The target is a STAS domain-containing protein from Mycolicibacterium.

Target sequence: MQEKNTAPIRFNSTHIGVRRALVDTSVISIQGQLCRPTTTSVWRTVEAELRRAPDSVALDLSDVTDIDAAGLSVLVSTAIRAGESDISFCLVGACEGAVGAALAQANLTDLFEIVPAATAP

Starting minibinder sequence: SPIDREFPIKLARKIREILKTGEVDAEVLQELSEVIVEMIKELRKAGDREMRREFLPLLAEVFDRMGELN

Folding the sequences together gives this model.
């Protein structure tokens, strides 16, 4: 009888948190991989928060350890959807680490407003 | 608007056609992403937010398709 992995954590999985600040700001934190296929659950969370029409949304990418092209697509799609709804949008902690490198390599850093993690809401 | 939009409009149409009509490989997708990023930056300098809005969905689609090839 094979006892298959019932552990609560899938390795290389993504953890997504949402918190809301007093000025109607949603902060969506992502830990681990921002890669296909975990980008599907990330996008659903982002889209649900944008549908609430907060004044602003921040994606906290400080703990993202890996990002692929699907992850970059999520960042661009978030900017598009936020702009369509007049929601302010920024990235937190996206100037360094895996995300910072991917943005620089794709020449996308200036597309986003980026806030250092030390000054994040 | 004083901004000449004929080239960006033709470029966006061409990119959409490429994405619709073929199975594009990773090299073509990479080239498209670079062209789109360059156009977005030029449109930002020109202050043409509406034309930029035409290219952002194309960029998201190109990146999404690059992710599918993995």
């Amino acid at each position: 009888m094979q006892e298959k992995n019932t552990a609560p954590i899938r390795f290389n999985s993504t953890h997504i948190g949402v918190r809301r600040a007093l000025v109607d700001t949603s902060v969506i934190s992502i830990q681990g991989q921002l890669c296909r296929p975990t980008t599907t659950s990330v996008w659903r969370t982002v889209e649900a928060e944008l549908r609430r029409a907060p004044d602003s949304v921040a994606l906290d990418l400080s703990d993202v350890t890996d990002i692929d092209a699907a992850g970059l697509s999520v960042l661009v799609s978030t900017a598009i959807r936020a702009g369509e709804s007049d929601i302010s949008f920024c990235l937190v902690g996206a100037c360094e680490g895996a995300v910072g490198a991917a943005l620089a390599q794709a020449n996308l850093t200036d597309l986003f407003e980026i806030v250092p993690a030390a000054t994040a809401p | 608007s004083p901004i000449d939009r004929e080239f960006p409009i033709k470029l966006a149409r061409k990119i959409r056609e490429i994405l619709k009509t073929g199975e594009v490989d990773a090299e073509v997708l990479q080239e498209l992403s670079e062209v789109i990023v360059e156009m977005i930056k030029e449109l930002r300098k020109a202050g043409d937010r509406e034309m930029r809005r035409e290219f952002l969905p194309l960029l998201a689609e190109v990146f999404d398709r690059m992710g599918e090839l993995n």

All structures and binding effects here are computed rather than measured, and may be mistaken.

Q: The binder's Arg44 hydrogen-bonds to the backbone of target Asp110, while its Arg13 and Arg52 make no lasting contact. What does R13E/R44Q/R52K do?

A: It is predicted to strengthen binding, and all three substitutions are carried forward in the best design so far. Gln44 keeps the hydrogen bond, Lys52 grazes target Leu111, and Glu13 stays off the interface. These contacts do not explain the gain.

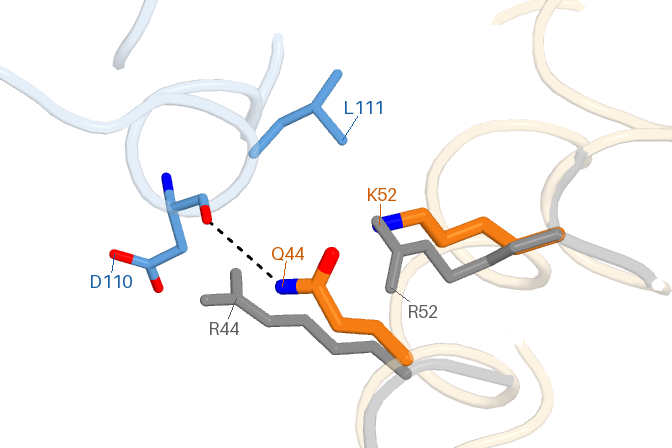
R44Q/R52K is shown with target Asp110 and Leu111, with old side chains gray, new ones orange and target residues blue. In every panel, a dashed line is a polar contact in that particular model; only those that persist from model to model count as bonds in the text.

Q: Along with Gln44's bond, the binder rests Leu56 on target Ile80 and Leu111, and Leu59 on target Val76. How does Q44A/L56M/L59V fare?

A: Binding is predicted to weaken greatly. Met56 and Val59 keep the same partners, but Ala44 loses the hydrogen bond, and binder Val37 and Phe63 slip off target Leu108 and Val76, respectively. The shorter Val59 may disturb the surrounding packing, though no substitution is isolated.

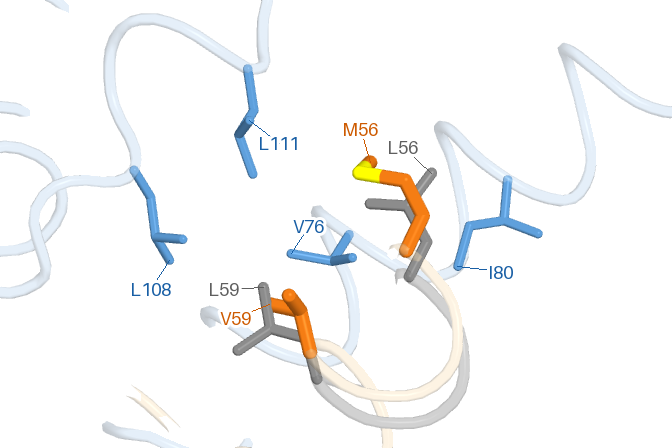
L56M/L59V is shown with target Val76, Ile80 and Leu111.

Q: Binder Val37 lies against target Asn107 and Leu108, Leu59 against target Val76, and Glu68 brushes target Arg36. What follows from V37Y/L59M/E68Q?

A: This variant is predicted to weaken binding severely. No reliable bound arrangement emerges, so there are no contacts to read. One possibility is that tyrosine is too large for valine's place.

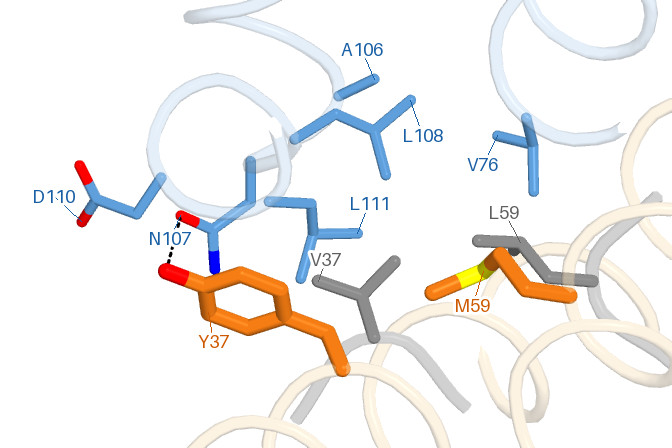
V37Y/L59M appears with target Val76, Asn107 and Leu108.

Q: What about V37S/Q44L, which changes the valine on target Asn107 and Leu108 and the glutamine bonded to target Asp110?

A: A large weakening is predicted. Ser37 hydrogen-bonds to the backbone of target Ala106, but Leu44 only skims Asp110, and binder Lys41 loses its bond to the Asn107 backbone. New polar contacts apparently cannot replace the original packing and bonds.

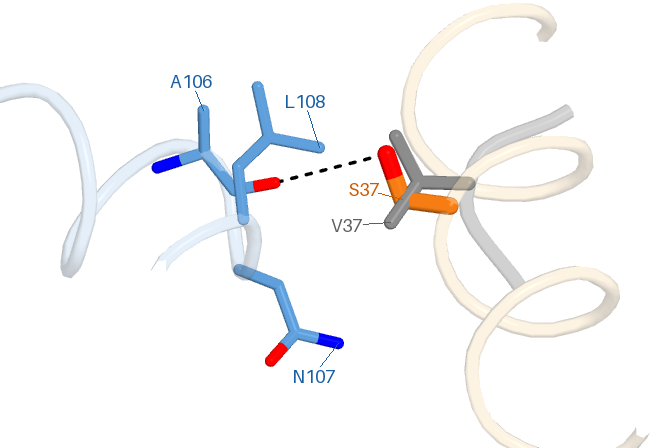
V37S is drawn with target Ala106, Asn107 and Leu108.

Q: Binder Phe63 nestles among target Ala69, Leu72, Ser73, Val76 and Leu108, while Gly67 lightly meets target Arg36, Ala69 and Ala70. What happens with F63Y/G67D?

A: The pair is predicted to weaken binding sharply. Tyr63 keeps most of the ring's contacts. Asp67 forms a salt bridge with Arg36 but also sits near target Asp68, and that repulsion may outweigh the attraction.

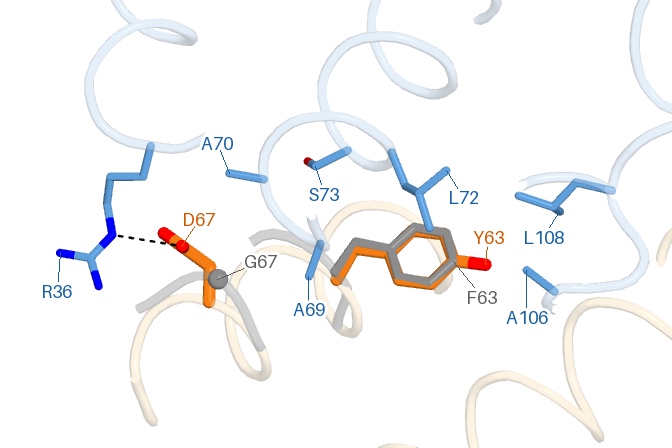
F63Y/G67D is shown with target Arg36, Ala69, Ala70 and Leu72.

Q: Binder Leu56 covers target Ile80 and Leu111, Asp64 hydrogen-bonds to target Ser73, and Met66 grazes target Ala69. Does L56M/D64Y/M66S matter?

A: Predicted binding is about the same, and the variant is not kept. Met56 holds Ile80 alone, Tyr64 gives up the hydrogen bond, and Ser66 still grazes Ala69. The Asp64 bond seems dispensable, and Met56 looks a less likely cause of the earlier loss.

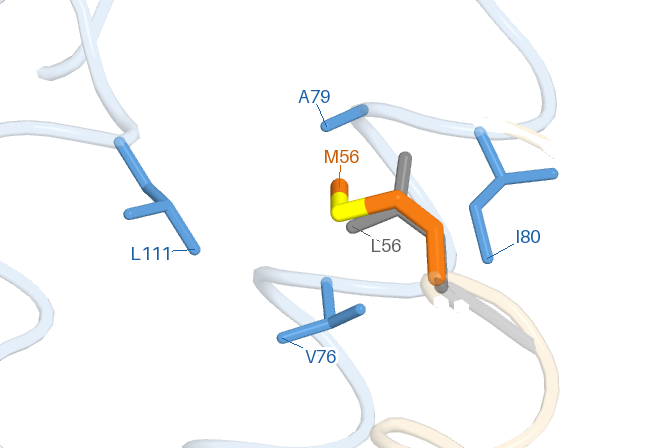
L56M appears with target Val76, Ile80 and Leu111.

Q: Binder Lys41 lies along target Asn107 and bonds to its backbone, Phe63 fills the patch around target Leu72, and Asn70 brushes target Arg36. Where does K41E/F63Y/N70L lead?

A: It is predicted to weaken binding. Tyr63 keeps the ring's partners, Leu70 has no stable contact, and Glu41 hardly reaches Asn107. Glutamate cannot donate lysine's hydrogen bond, which is the likeliest cost.

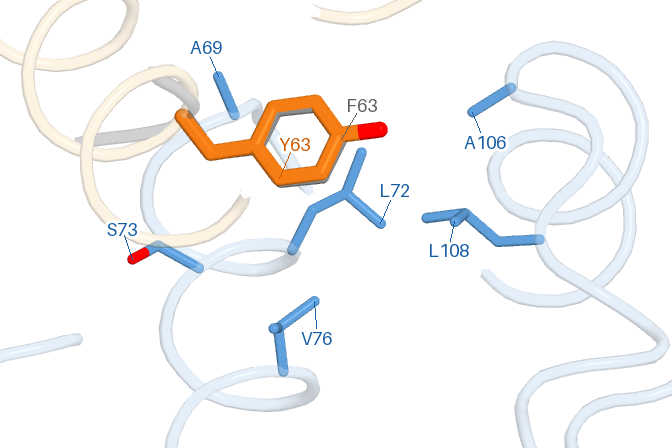
F63Y is drawn with target Leu72, Ser73, Val76 and Leu108.

Q: Binder Glu23 sits in a loop without target contact, Phe63 spans the patch from target Ala69 to Leu108, and Gly67 skims target Arg36, Ala69 and Ala70. What does E23K/F63L/G67S bring?

A: The prediction is essentially unchanged, so the best design so far stands. Leu63 loses target Val76 and Leu108, Ser67 settles against Ala69 and Ala70, and Lys23 stays clear. Serine's added packing may offset the missing ring.

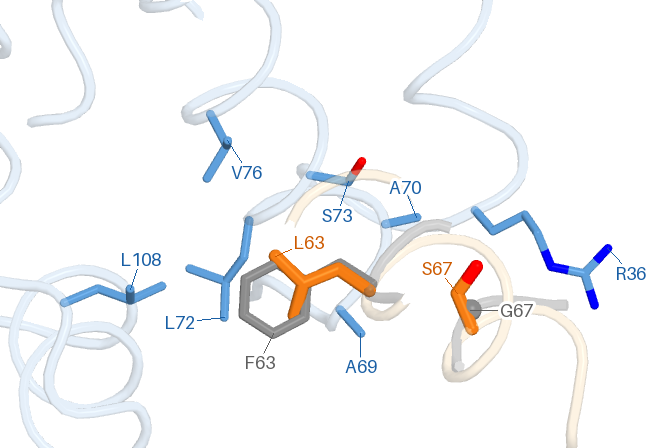
F63L/G67S is shown with target Ala69, Ala70, Val76 and Leu108.

Q: L56F/F63L/E68L replaces the leucine on target Ile80 and Leu111, the ring around target Leu72, and the glutamate brushing target Arg36. What is the effect?

A: Binding is predicted to weaken greatly. Phe56 keeps only Ile80, Leu63 keeps only target Leu72 and Ser73, and binder Val37 leaves target Leu108. Binder Leu68 and Asp64 engage Arg36, but this probably cannot repay the thinner hydrophobic packing.

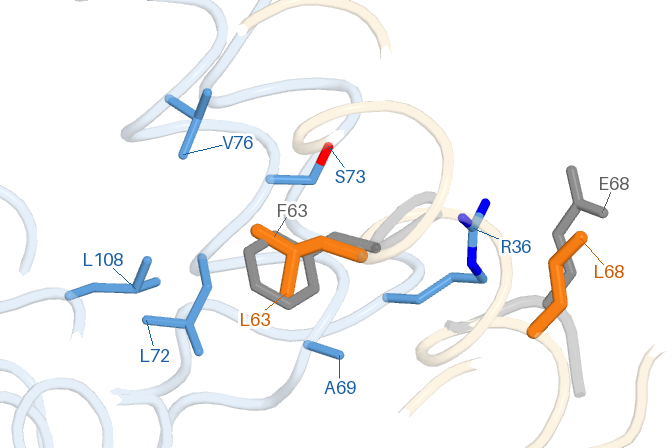
F63L/E68L appears with target Arg36, Leu72 and Ser73.

Q: Binder Ala60 sits against target Val76, its backbone bonded to target Ser73. Lys52 grazes target Leu111, and Gly67 the region around target Ala69. How does K52Y/A60W/G67Q turn out?

A: It is predicted to weaken binding drastically, and no dependable complex is found. Tryptophan plausibly has no room where the binder's backbone comes so close to the target, although the other substitutions may contribute.

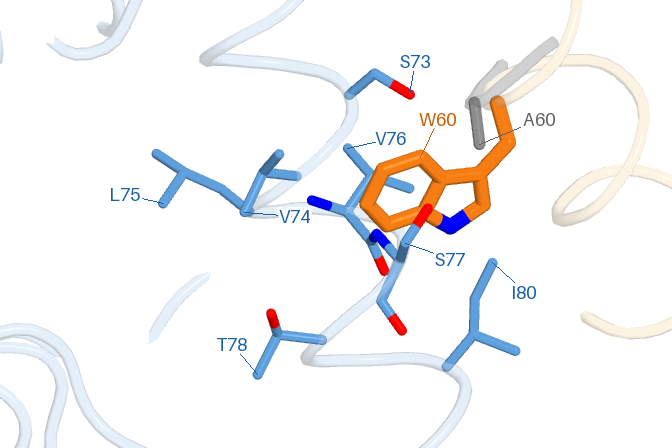
A60W is overlaid on the earlier design's pose, with target Ser73, Val76 and Ser77.

Q: Binder Ile40 only just reaches target Leu111, as Glu68 does target Arg36. What comes of I40H/E68Y?

A: A severe weakening is predicted, with the binder's placement uncertain. Histidine may suit a hydrophobic spot poorly, or Glu68 may matter more than its light contact suggests, since the earlier variants replacing it also fare badly.

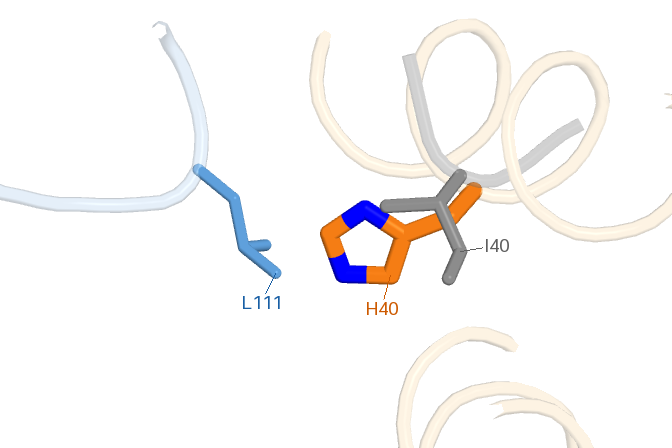
I40H is drawn with target Leu111.

Q: Binder Lys41 bonds to target Asn107, Leu56 covers target Ile80 and Leu111, and Pro57 also rests on Ile80. What does K41I/L56E/P57V do?

A: These substitutions are predicted to weaken binding greatly. Without a trustworthy bound structure the cause is a guess, but isoleucine removes a hydrogen-bond donor and glutamate brings charge to a hydrophobic surface.

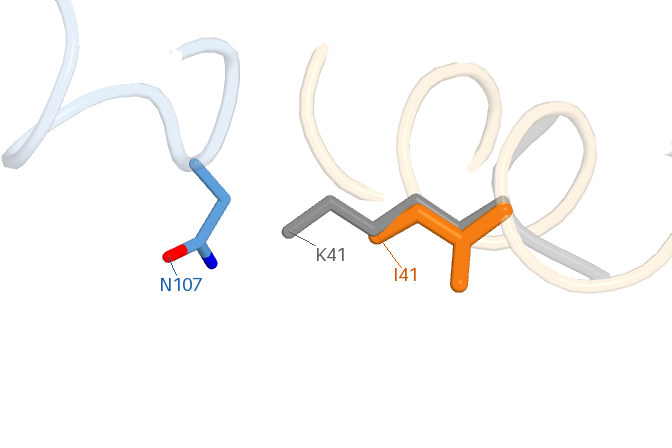
K41I is overlaid on the earlier design's pose, with target Asn107.

Q: With binder Pro57 on target Ile80, and Ala60 against target Ser73 and Val76, how does P57M/A60N compare?

A: Predicted binding weakens sharply. Asn60 hydrogen-bonds to target Ser73 and Ser77, and binder Arg53 gains a salt bridge to target Glu84. Yet Met57 scarcely meets Ile80 and binder Leu59 leaves Val76, suggesting that the larger residues disrupt a close fit.

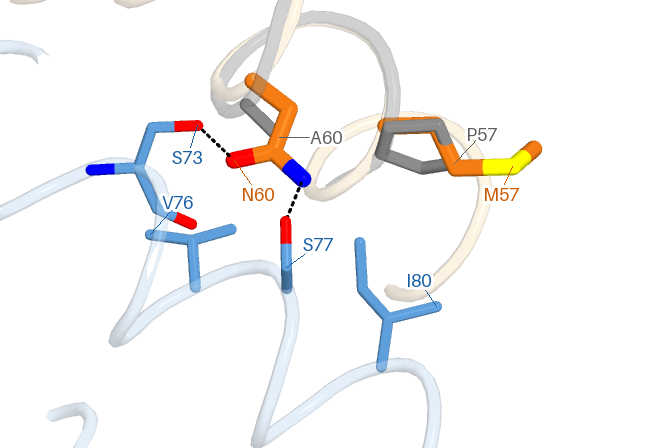
P57M/A60N is shown with target Ser73, Val76, Ser77 and Ile80.

Q: V37I/F63Y/N70Q alters the valine on target Asn107 and Leu108, the ring around target Leu72, and the asparagine near target Arg36. What results?

A: Binding is predicted to hold about level, and the variant is set aside. Ile37 and Tyr63 keep their predecessors' partners, while Gln70 skims target Asp68 and Ala69. These conservative changes appear to preserve the fit.

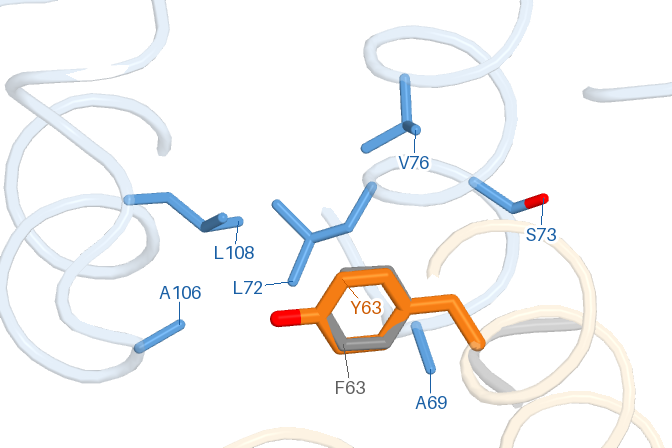
F63Y appears with target Ala69, Leu72, Val76 and Leu108.

Q: Binder Pro57 rests on target Ile80, and Phe63 on the patch around target Leu72. What happens with P57I/F63Y?

A: The pair is predicted to strengthen binding, and both join the best design so far. Ile57 and Tyr63 keep the same partners, binder Arg53 forms a salt bridge with target Glu84, and Leu56 reaches target Val76, though Gln44 loses its hydrogen bond. Earlier Tyr63 variants show no gain, so Ile57 may be responsible, perhaps by suiting the helix better than proline while still covering Ile80. Neither is tested alone.

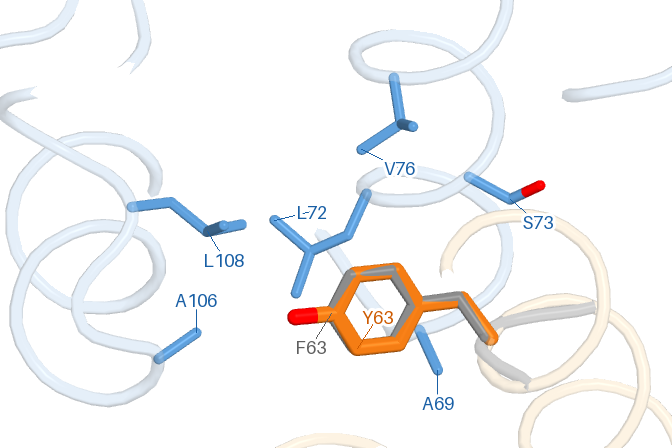
F63Y is drawn with target Ala69, Leu72, Ser73 and Val76.

Q: Binder Leu56 now lies on target Val76 and Ile80, Leu59 on Val76, and Met66 grazes target Ala69. What about L56F/L59G/M66Q?

A: A large loss of binding is predicted. The binder sits differently, and none of the new residues holds a contact. Glycine removes a packing side chain and tends to destabilize helices, while Phe56 may fit poorly.

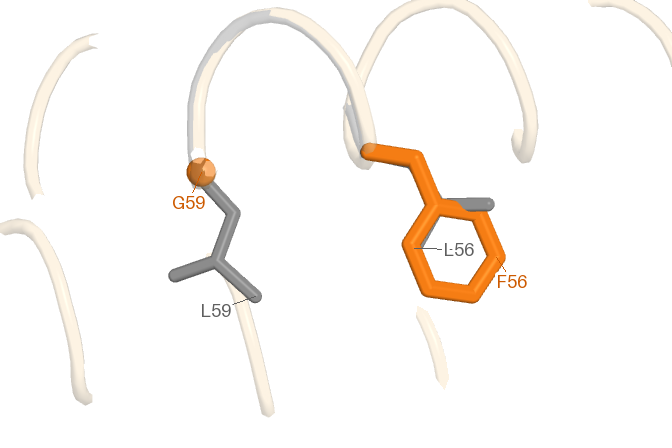
L56F/L59G is shown with the earlier binder overlaid on the variant's pose.

Q: Binder Lys41 bonds to target Asn107, Leu59 leans on target Val76, and Asp64 bonds to target Ser73. How does K41L/L59M/D64Q fare?

A: It is predicted to weaken binding greatly. Met59 keeps Val76, but Leu41 and Gln64 make only glancing contacts. Since losing the Asp64 bond is tolerated earlier, Lys41 is the stronger suspect, though Met59 may share the cost.

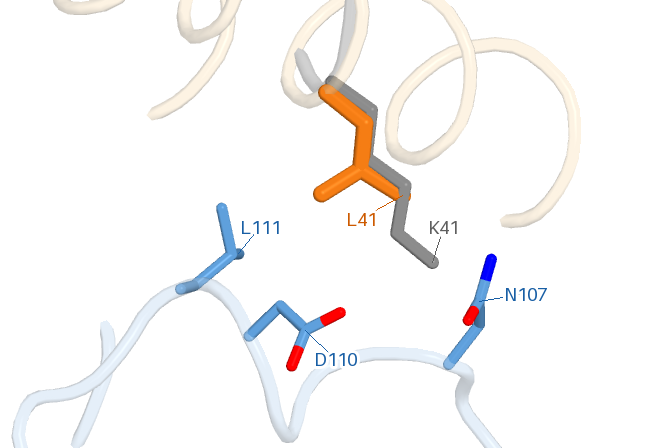
K41L appears with target Asn107, Asp110 and Leu111.

The best design overall carries R13E/R44Q/R52K/P57I/F63Y: SPIDREFPIKLAEKIREILKTGEVDAEVLQELSEVIVEMIKELQKAGDREMKREFLILLAEVYDRMGELN

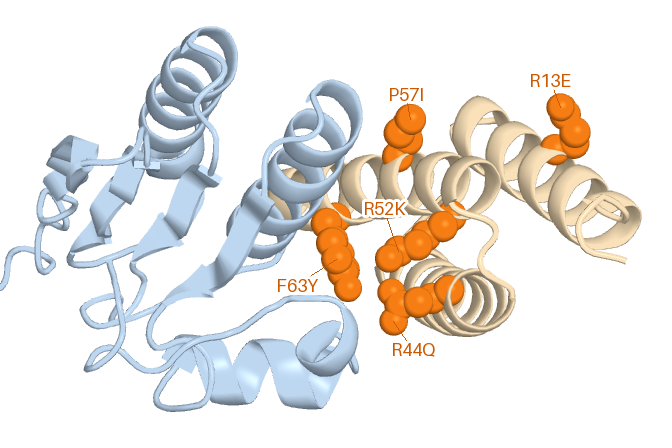
The final complex shows the target in pale blue and the binder in pale orange, with side chains that differ from the start as orange spheres.

The predictions favor a close hydrophobic fit over target Leu72, Val76, Ile80, Leu108 and Leu111. On the binder, that means valine or isoleucine at 37, isoleucine at 40 and 57, leucine or methionine at 56, leucine at 59 and a small alanine at 60. An aromatic ring at 63 gives the broadest coverage, though leucine is tolerated in one combination. Among polar contacts, they most consistently favor binder Lys41 bonding to the backbone of target Asn107, while the bonds from binder positions 44 and 64 appear expendable.

They disfavor variants that enlarge binder Ala60, put serine or tyrosine at 37, put phenylalanine or glutamate at 56, place aspartate at 67 near target Asp68, or replace binder Ile40, Lys41, Leu59 or Glu68. Each is an inference from combined substitutions, but repeatedly, extra hydrogen bonds and salt bridges fail to rescue predicted binding when the central packing suffers.